# A nanobody against a CopG family regulator

The target was a CopG family transcriptional regulator from Myxococcia, possibly a single domain of the protein. Its site comprised a basic N-terminal segment running into a strand, an acidic loop and helix, and the C-terminal end. All structures and binding outcomes here were computed, and none came from an assay.

Target sequence: MPKHQRKLRIYISADALALLKHLDYPCSEEVLASAKRVEGLEDEGMDYELSGTRDDFESLAGWVAGDANHADRRQKRKLALLLALSDALEAVL

Starting nanobody sequence: QVQLQESGGGLVQAGGSLRLSCAVSGITVSESIMYWYRQAPGKQRELVAIIYRSGKILYADSAKGRFTISRDNTKNTVYLQMDNLKPEDTAVYYCNANYRSDEYWGQGTQVTVSS

Modelled complex:
Amino acid sequence: MPKHQRKLRIYISADALALLKHLDYPCSEEVLASAKRVEGLEDEGMDYELSGTRDDFESLAGWVAGDANHADRRQKRKLALLLALSDALEAVL
Amino acid sequence: QVQLQESGGGLVQAGGSLRLSCAVSGITVSESIMYWYRQAPGKQRELVAIIYRSGKILYADSAKGRFTISRDNTKNTVYLQMDNLKPEDTAVYYCNANYRSDEYWGQGTQVTVSS
Repeated sequence: MPKHQRKLRIYISADALALLKHLDYPCSEEVLASAKRVEGLEDEGMDYELSGTRDDFESLAGWVAGDANHADRRQKRKLALLLALSDALEAVL
Repeated sequence: QVQLQESGGGLVQAGGSLRLSCAVSGITVSESIMYWYRQAPGKQRELVAIIYRSGKILYADSAKGRFTISRDNTKNTVYLQMDNLKPEDTAVYYCNANYRSDEYWGQGTQVTVSS
């Protein structure tokens, strides 16, 4: 194993990953490319691991929080996914 | 020098219990994201449990309800209490830390559950 790895890991649902791909934030290309399926987290509703640098995750958290703060409240599923993404990012930051 | 040293593994009958310890030096457990992983022969390494800096905990489905991750910040040590062990829990268990984006691994400790 490399002695110094500068990547953080988050765990998200398939739906959250699909939303991130759709939103295509400027900072997300390498994070999305890192996505790998993880088995055994279905009870938590998490199917994917994303890896990224602290800088990328901080930028992503800013974009996600911004969209969550300005989301149309009638878009309840999108809002729920954004809030889950924000929570996952903040847990590692 | 950062060191993660697992202990507490061994041979146990199905239905039994073991407590794994990960003694950490060189970094602070309370400022780290701490993980337990396991790897069975012929399988990919899989996540078992996470304890985040905040104390928030995540368990893999296979561990939920049977395993408990905890930490003692004064001893700079992370634990995995494993109850109701099954033969499919047989694996090498690894402690892993993420501290300020740097990642560290322990050497692993063998857990063998006989039927």

Numbering runs sequentially along each chain and follows no antibody scheme. Mutations were always in the binder, and each mutant was built on and compared with the current lead, initially the starting nanobody.

## The face against the strand and C-terminal helix

The first mutant combined Y to F at position 35, Y to H at position 52 and E to M at position 103. Y35 had packed against target R9, Y52 had rested on target A91 and V92, and E103 had formed a salt bridge with R9. The model said these mutations greatly weakened the interface. It could not place the mutant reliably. Methionine cannot make that salt bridge, but the blame could not be divided among the three.

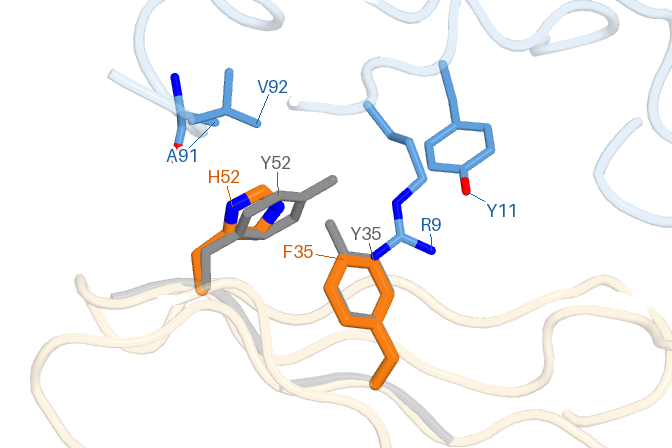
Y to H at position 52 and Y to F at position 35, laid onto the lead's pose near target R9, Y11, A91 and V92, with old side chains gray, new ones orange and target residues blue. Each close-up shows one of several predicted models, with close polar atoms joined by dashes; the text goes by what most predictions agree on, which may be fewer bonds.

Next came Y to L at position 52, N to Y at position 98 and S to E at position 101. Y52 had covered target A91 and V92, while N98 had hydrogen-bonded to the backbone of target K7. S101 had paired its backbone with target R6 and K7 and hydrogen-bonded to target R54. The predicted outcome was a steep decline, with no dependable binding mode. Two larger side chains may have crowded CDR3 against the target backbone, though the lost ring at 52 could equally have mattered.

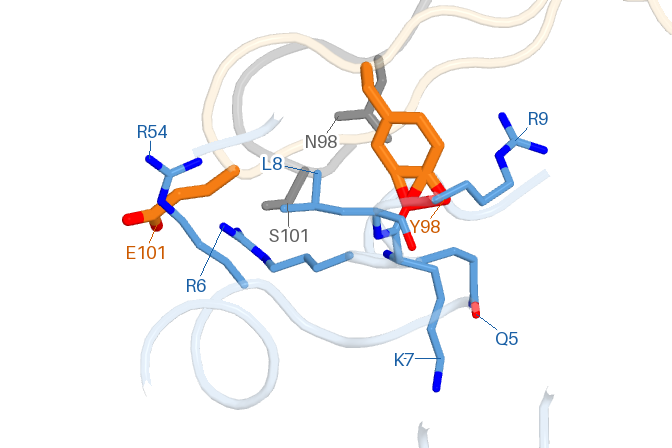
S to E at position 101 and N to Y at position 98, near target R6, K7, L8 and R54.

Another mutant carried I to T at position 50, L to H at position 58 and N to Y at position 96. The original residues had, respectively, packed on target Y11, packed on target M46 and hydrogen-bonded to target R9. This form was predicted to grip far less tightly, and its position was uncertain. Making two hydrophobic contacts more polar while enlarging a neighbor of R9 offered several plausible causes.

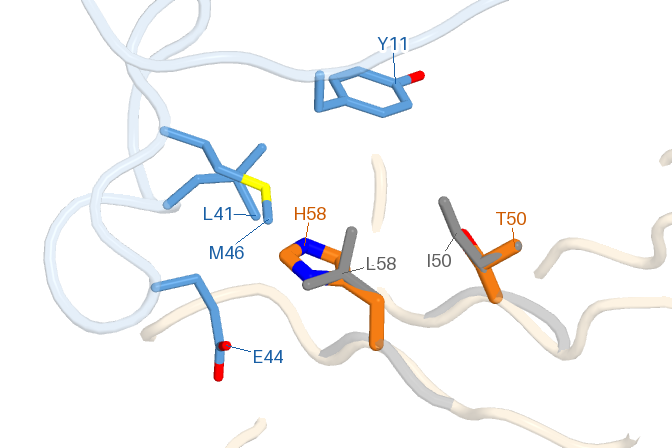
L to H at position 58 and I to T at position 50, laid onto the lead's pose near target Y11, L41, E44 and M46.

Y to W at position 52 was paired with N to Y at position 98, altering the cover over target A91 and V92 and the bond to the target's K7 backbone. The bottom line was much poorer predicted binding. W52 touched A91 but no longer V92. Y98 bonded to the backbone of target R6 instead and packed along R6, K7 and L8. The larger rings found contacts, but apparently at least one fitted badly.

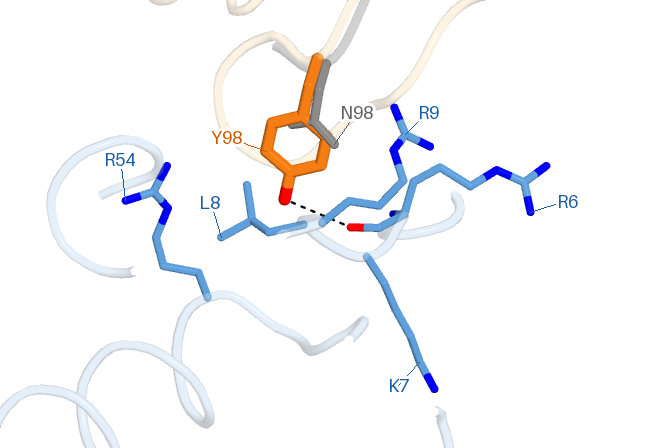
N to Y at position 98, near target R6, K7, L8 and R9.

I to P at position 33 came with K to R at position 56. I33 had packed on target V92, and K56 had no persistent contact. According to the model, the interface was severely weakened, and no trustworthy pose emerged. Proline, which constrains the backbone and lacks an amide hydrogen, was the likelier culprit, although it was not tested alone.

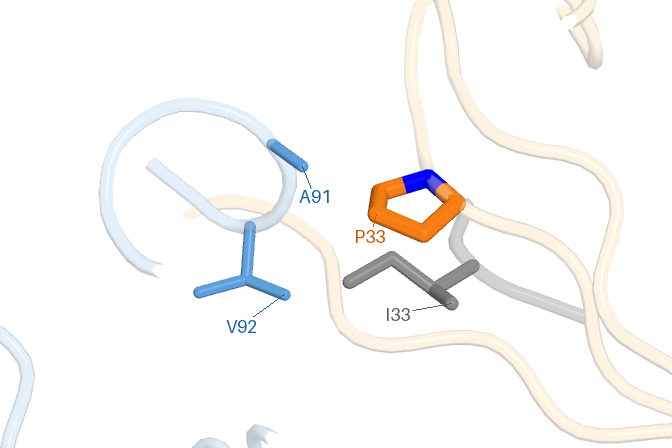
I to P at position 33, near target A91 and V92.

Y to V at position 35 and E to Y at position 103 changed two partners of target R9, one packing against it and the other pairing with its charge. The computed outcome was a large decline, without a settled pose. R9 had probably depended on the aromatic surface, the countercharge or both.

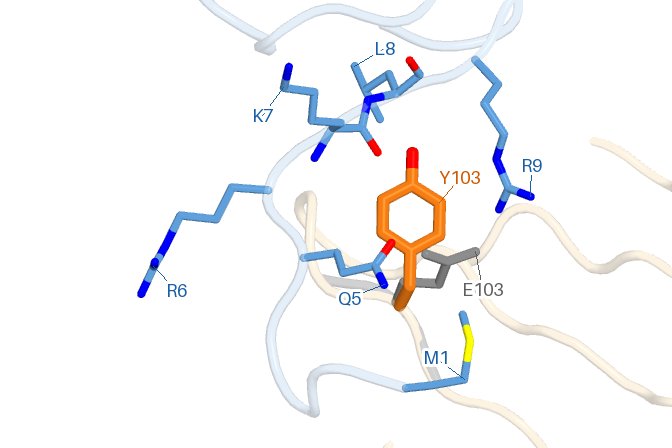
E to Y at position 103, laid onto the lead's pose near target R6, K7, L8 and R9.

## The rim of the interface

R to K at position 53 changed a residue that had hydrogen-bonded to the backbone of target V92 and L93 while lying near the like charge of target R54. The lysine form was predicted to grip more tightly and became the current lead. K53 lost those hydrogen bonds and remained close to R54, so the contacts did not explain the gain.

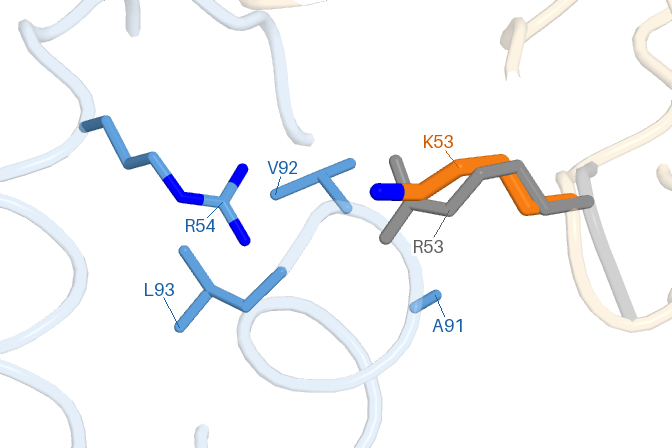
R to K at position 53, near target R54, A91, V92 and L93.

T to S at position 28 trimmed a CDR1 residue with no steady target contact. Predicted binding was essentially unaffected, and the lead was kept. S28 also stayed clear of the target, presumably leaving the missing methyl group little to influence.

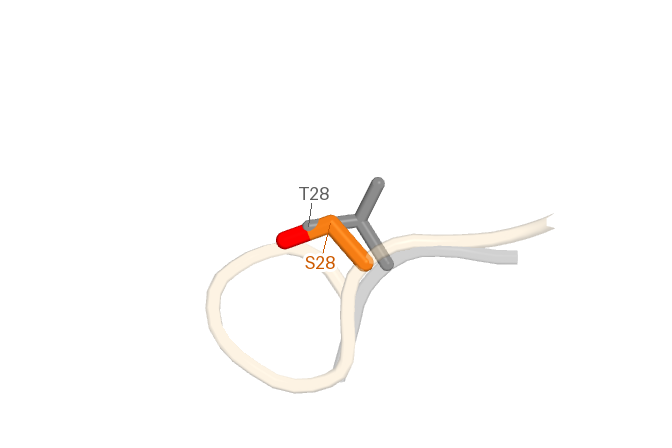
T to S at position 28, with no target residue close enough to be drawn.

N to I at position 98 was combined with D to E at position 102. N98 had bonded to the target's K7 backbone, and D102 had only grazed target R6. The model indicated a stronger interface, and both mutations entered the current lead. I98 packed on K7, E102 had no lasting contact, and binder Y37 lost its hydrogen bond to target Y11. The new packing may have compensated for the lost bonds, but neither mutation could be credited alone.

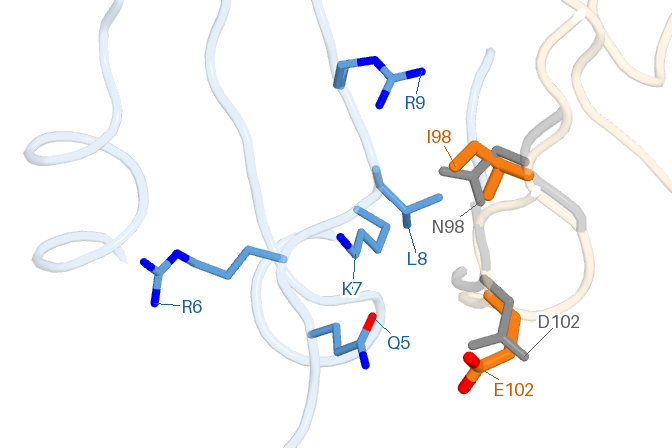
N to I at position 98 and D to E at position 102, near target R6, K7, L8 and R9.

## The contacts around R9 and V92

Y to I at position 52 accompanied E to Q at position 103. Y52 had lain on target A91 and V92, and E103 by now packed on target K7 and formed salt bridges with both K7 and R9. Predicted binding fell sharply, and the mutant could not be placed with confidence. Glutamine kept the shape of glutamate without its charge, a plausible cost here, but the ring at 52 had gone too.

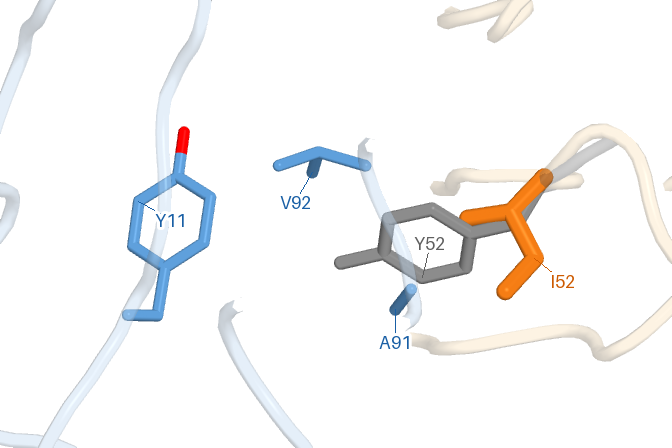
Y to I at position 52, laid onto the lead's pose near target Y11, A91 and V92.

I to V at position 33 and N to R at position 96 altered the packing on target V92 and a hydrogen bond to target R9. This form was expected to hold far less tightly, and it had no reliable pose. A long cation beside R9 seemed the greater liability, though the shorter valine may also have contributed.

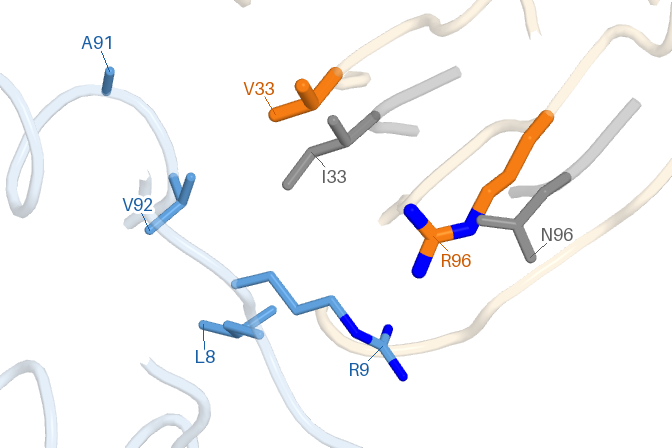
I to V at position 33 and N to R at position 96, near target L8, R9, A91 and V92.

## CDR2, CDR3 and the charged patches

L to N at position 58 came with S to G at position 101. In the current lead, L58 only brushed target L41 and E44, and S101 only brushed target K7 and R54. The net result was poorer predicted binding. N58 packed on target E44 and M46, while G101 grazed target Q5 and K7. Binder Y37 regained its bond to target Y11, and binder Y59 made a backbone hydrogen bond to E44. These gains did not account for the decline, which may have reflected lost hydrophobicity or a more flexible CDR3.

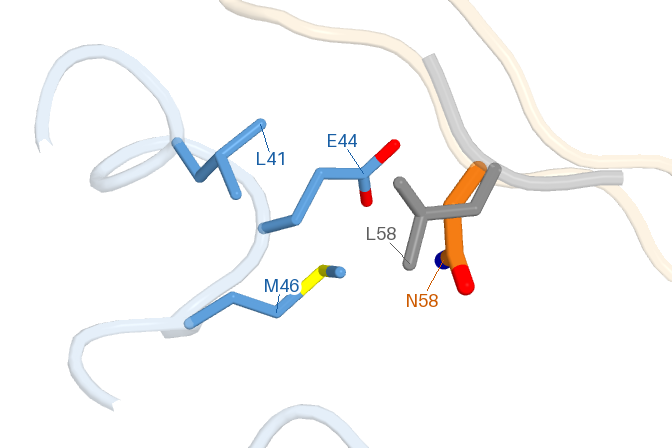
L to N at position 58, near target L41, E44 and M46.

R to E at position 100 was paired with S to A at position 101. R100 had no steady partner, and S101 lay just within reach of target K7 and R54. The model left the interface about as strong as before, and neither mutation was kept. E100 found no partner and A101 made the same glancing contacts, suggesting that neither side chain bore much load in this lead.

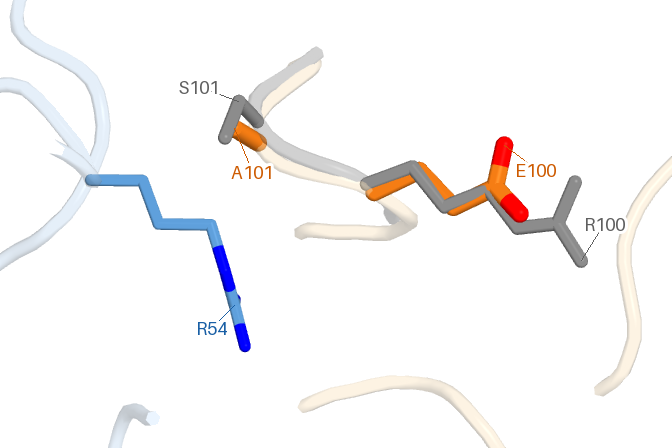
S to A at position 101 and R to E at position 100, near target R54.

The next mutant combined I to N at position 98, R to E at position 100 and E to D at position 103. I98 had packed on target K7, R100 had been free, and E103 had bridged target K7 and R9. The predicted outcome was an improvement, and all three passed into the current lead. N98 recovered its bond to the K7 backbone, E100 grazed target R6, and D103 formed a salt bridge with R9 only. Binder S101 now packed on target R6 and L8 and paired its backbone with K7. CDR3 probably sat more snugly along this basic segment, though no single mutation could claim the gain.

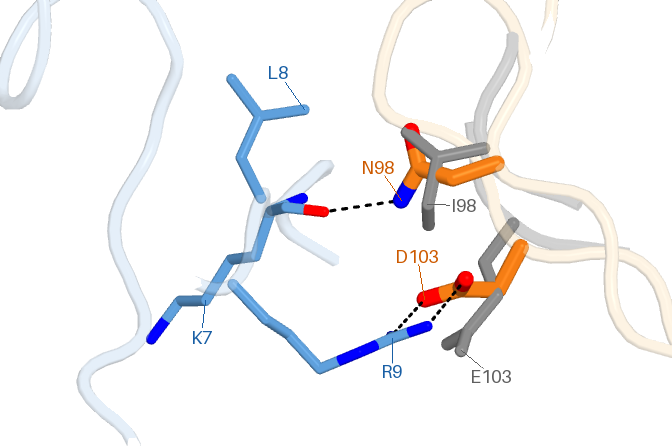
E to D at position 103 and I to N at position 98, near target K7, L8 and R9.

Y to I at position 52 was then combined with Y to F at position 59. Y52 had packed on target A91 and V92, whereas Y59 had only skimmed target L41 and E44. The modelled grip was far weaker, with no convincing pose. Since the other mutation removed only a hydroxyl from a marginal contact, suspicion fell mainly on position 52.

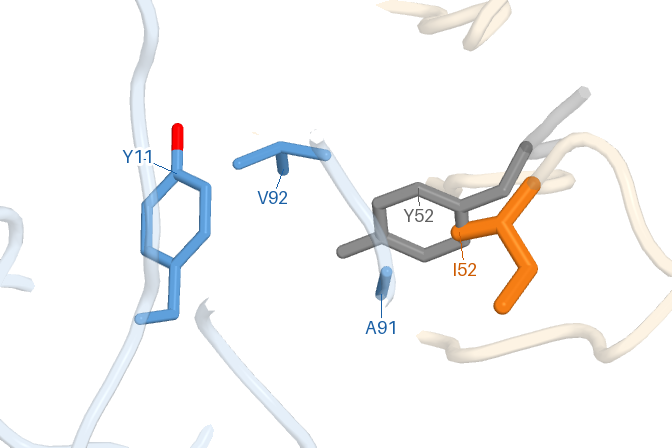
Y to I at position 52, near target Y11, A91 and V92.

L to E at position 58 replaced a leucine that now packed on target E44 and M46. The bottom line was much poorer predicted binding. E58 kept M46 but lost E44, even as binder Y37 regained its bond to target Y11. A carboxylate was probably unwelcome beside the acidic patch, and the earlier asparagine and histidine mutants were also consistent with a preference for a nonpolar residue.

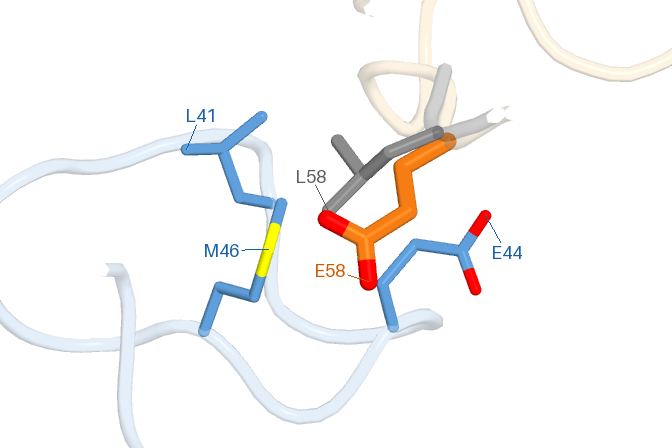
L to E at position 58, near target L41, E44 and M46.

N to L at position 98 changed the amide bonded to the target's K7 backbone. The model said this greatly weakened the interface. L98 packed on target K7 and L8, but binder S101 lost its backbone pairing with K7 and its packing on R6 and L8. In this lead, N98 apparently helped hold CDR3 in register. Isoleucine had been accepted earlier, so the difference may have lain in side-chain shape or the surrounding loop sequence.

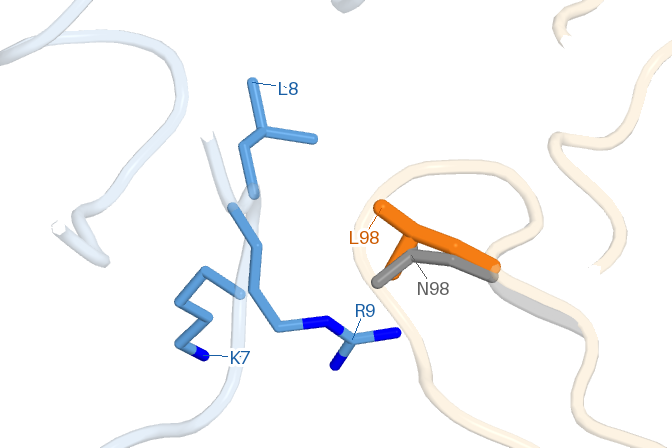
N to L at position 98, near target K7, L8 and R9.

## The whole interface

The best design carried R to K at position 53, R to E at position 100, D to E at position 102 and E to D at position 103, with the original N98 restored. It was predicted to bind far better than the start, in a confidently modelled pose. There, binder E102 hydrogen-bonded to target H4 and formed a salt bridge with target R6.

Final nanobody sequence: QVQLQESGGGLVQAGGSLRLSCAVSGITVSESIMYWYRQAPGKQRELVAIIYKSGKILYADSAKGRFTISRDNTKNTVYLQMDNLKPEDTAVYYCNANYESEDYWGQGTQVTVSS

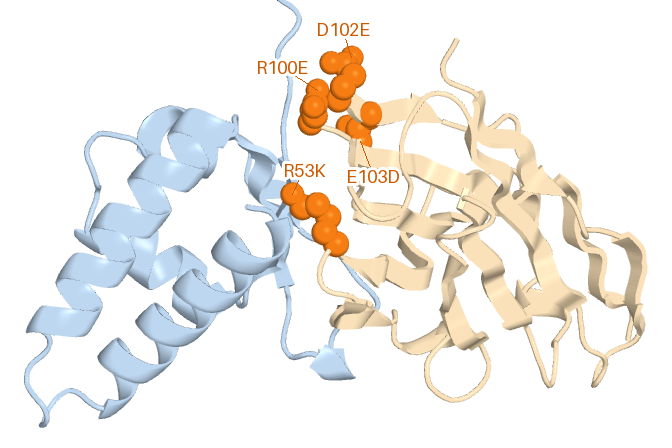
The whole final complex, with the target pale blue, the binder pale orange and side chains that differ from the start as orange spheres.

The predictions favored an acidic CDR3 lying along the target's basic N-terminal segment, with a small amide at 98 bonding to the K7 backbone and S101 paired alongside. Target R9 was held by binder Y35, Y37, N96 and an acid at 103. The favored packing placed I33 and Y52 on the C-terminal helix, L47 and I50 on target Y11, and L58 on target E44 and M46. Lysine was preferred to arginine at 53. Framework D61 against target G40 to D43, and K64 paired with target E44, completed the interface but were never varied.

The clearest things to avoid, by these predictions, were an acid at 58 and leucine at 98 in the final loop. Every mutant that replaced I33, Y35, Y52 or N96, or removed the charge at 103, also fared much worse, although always alongside other mutations.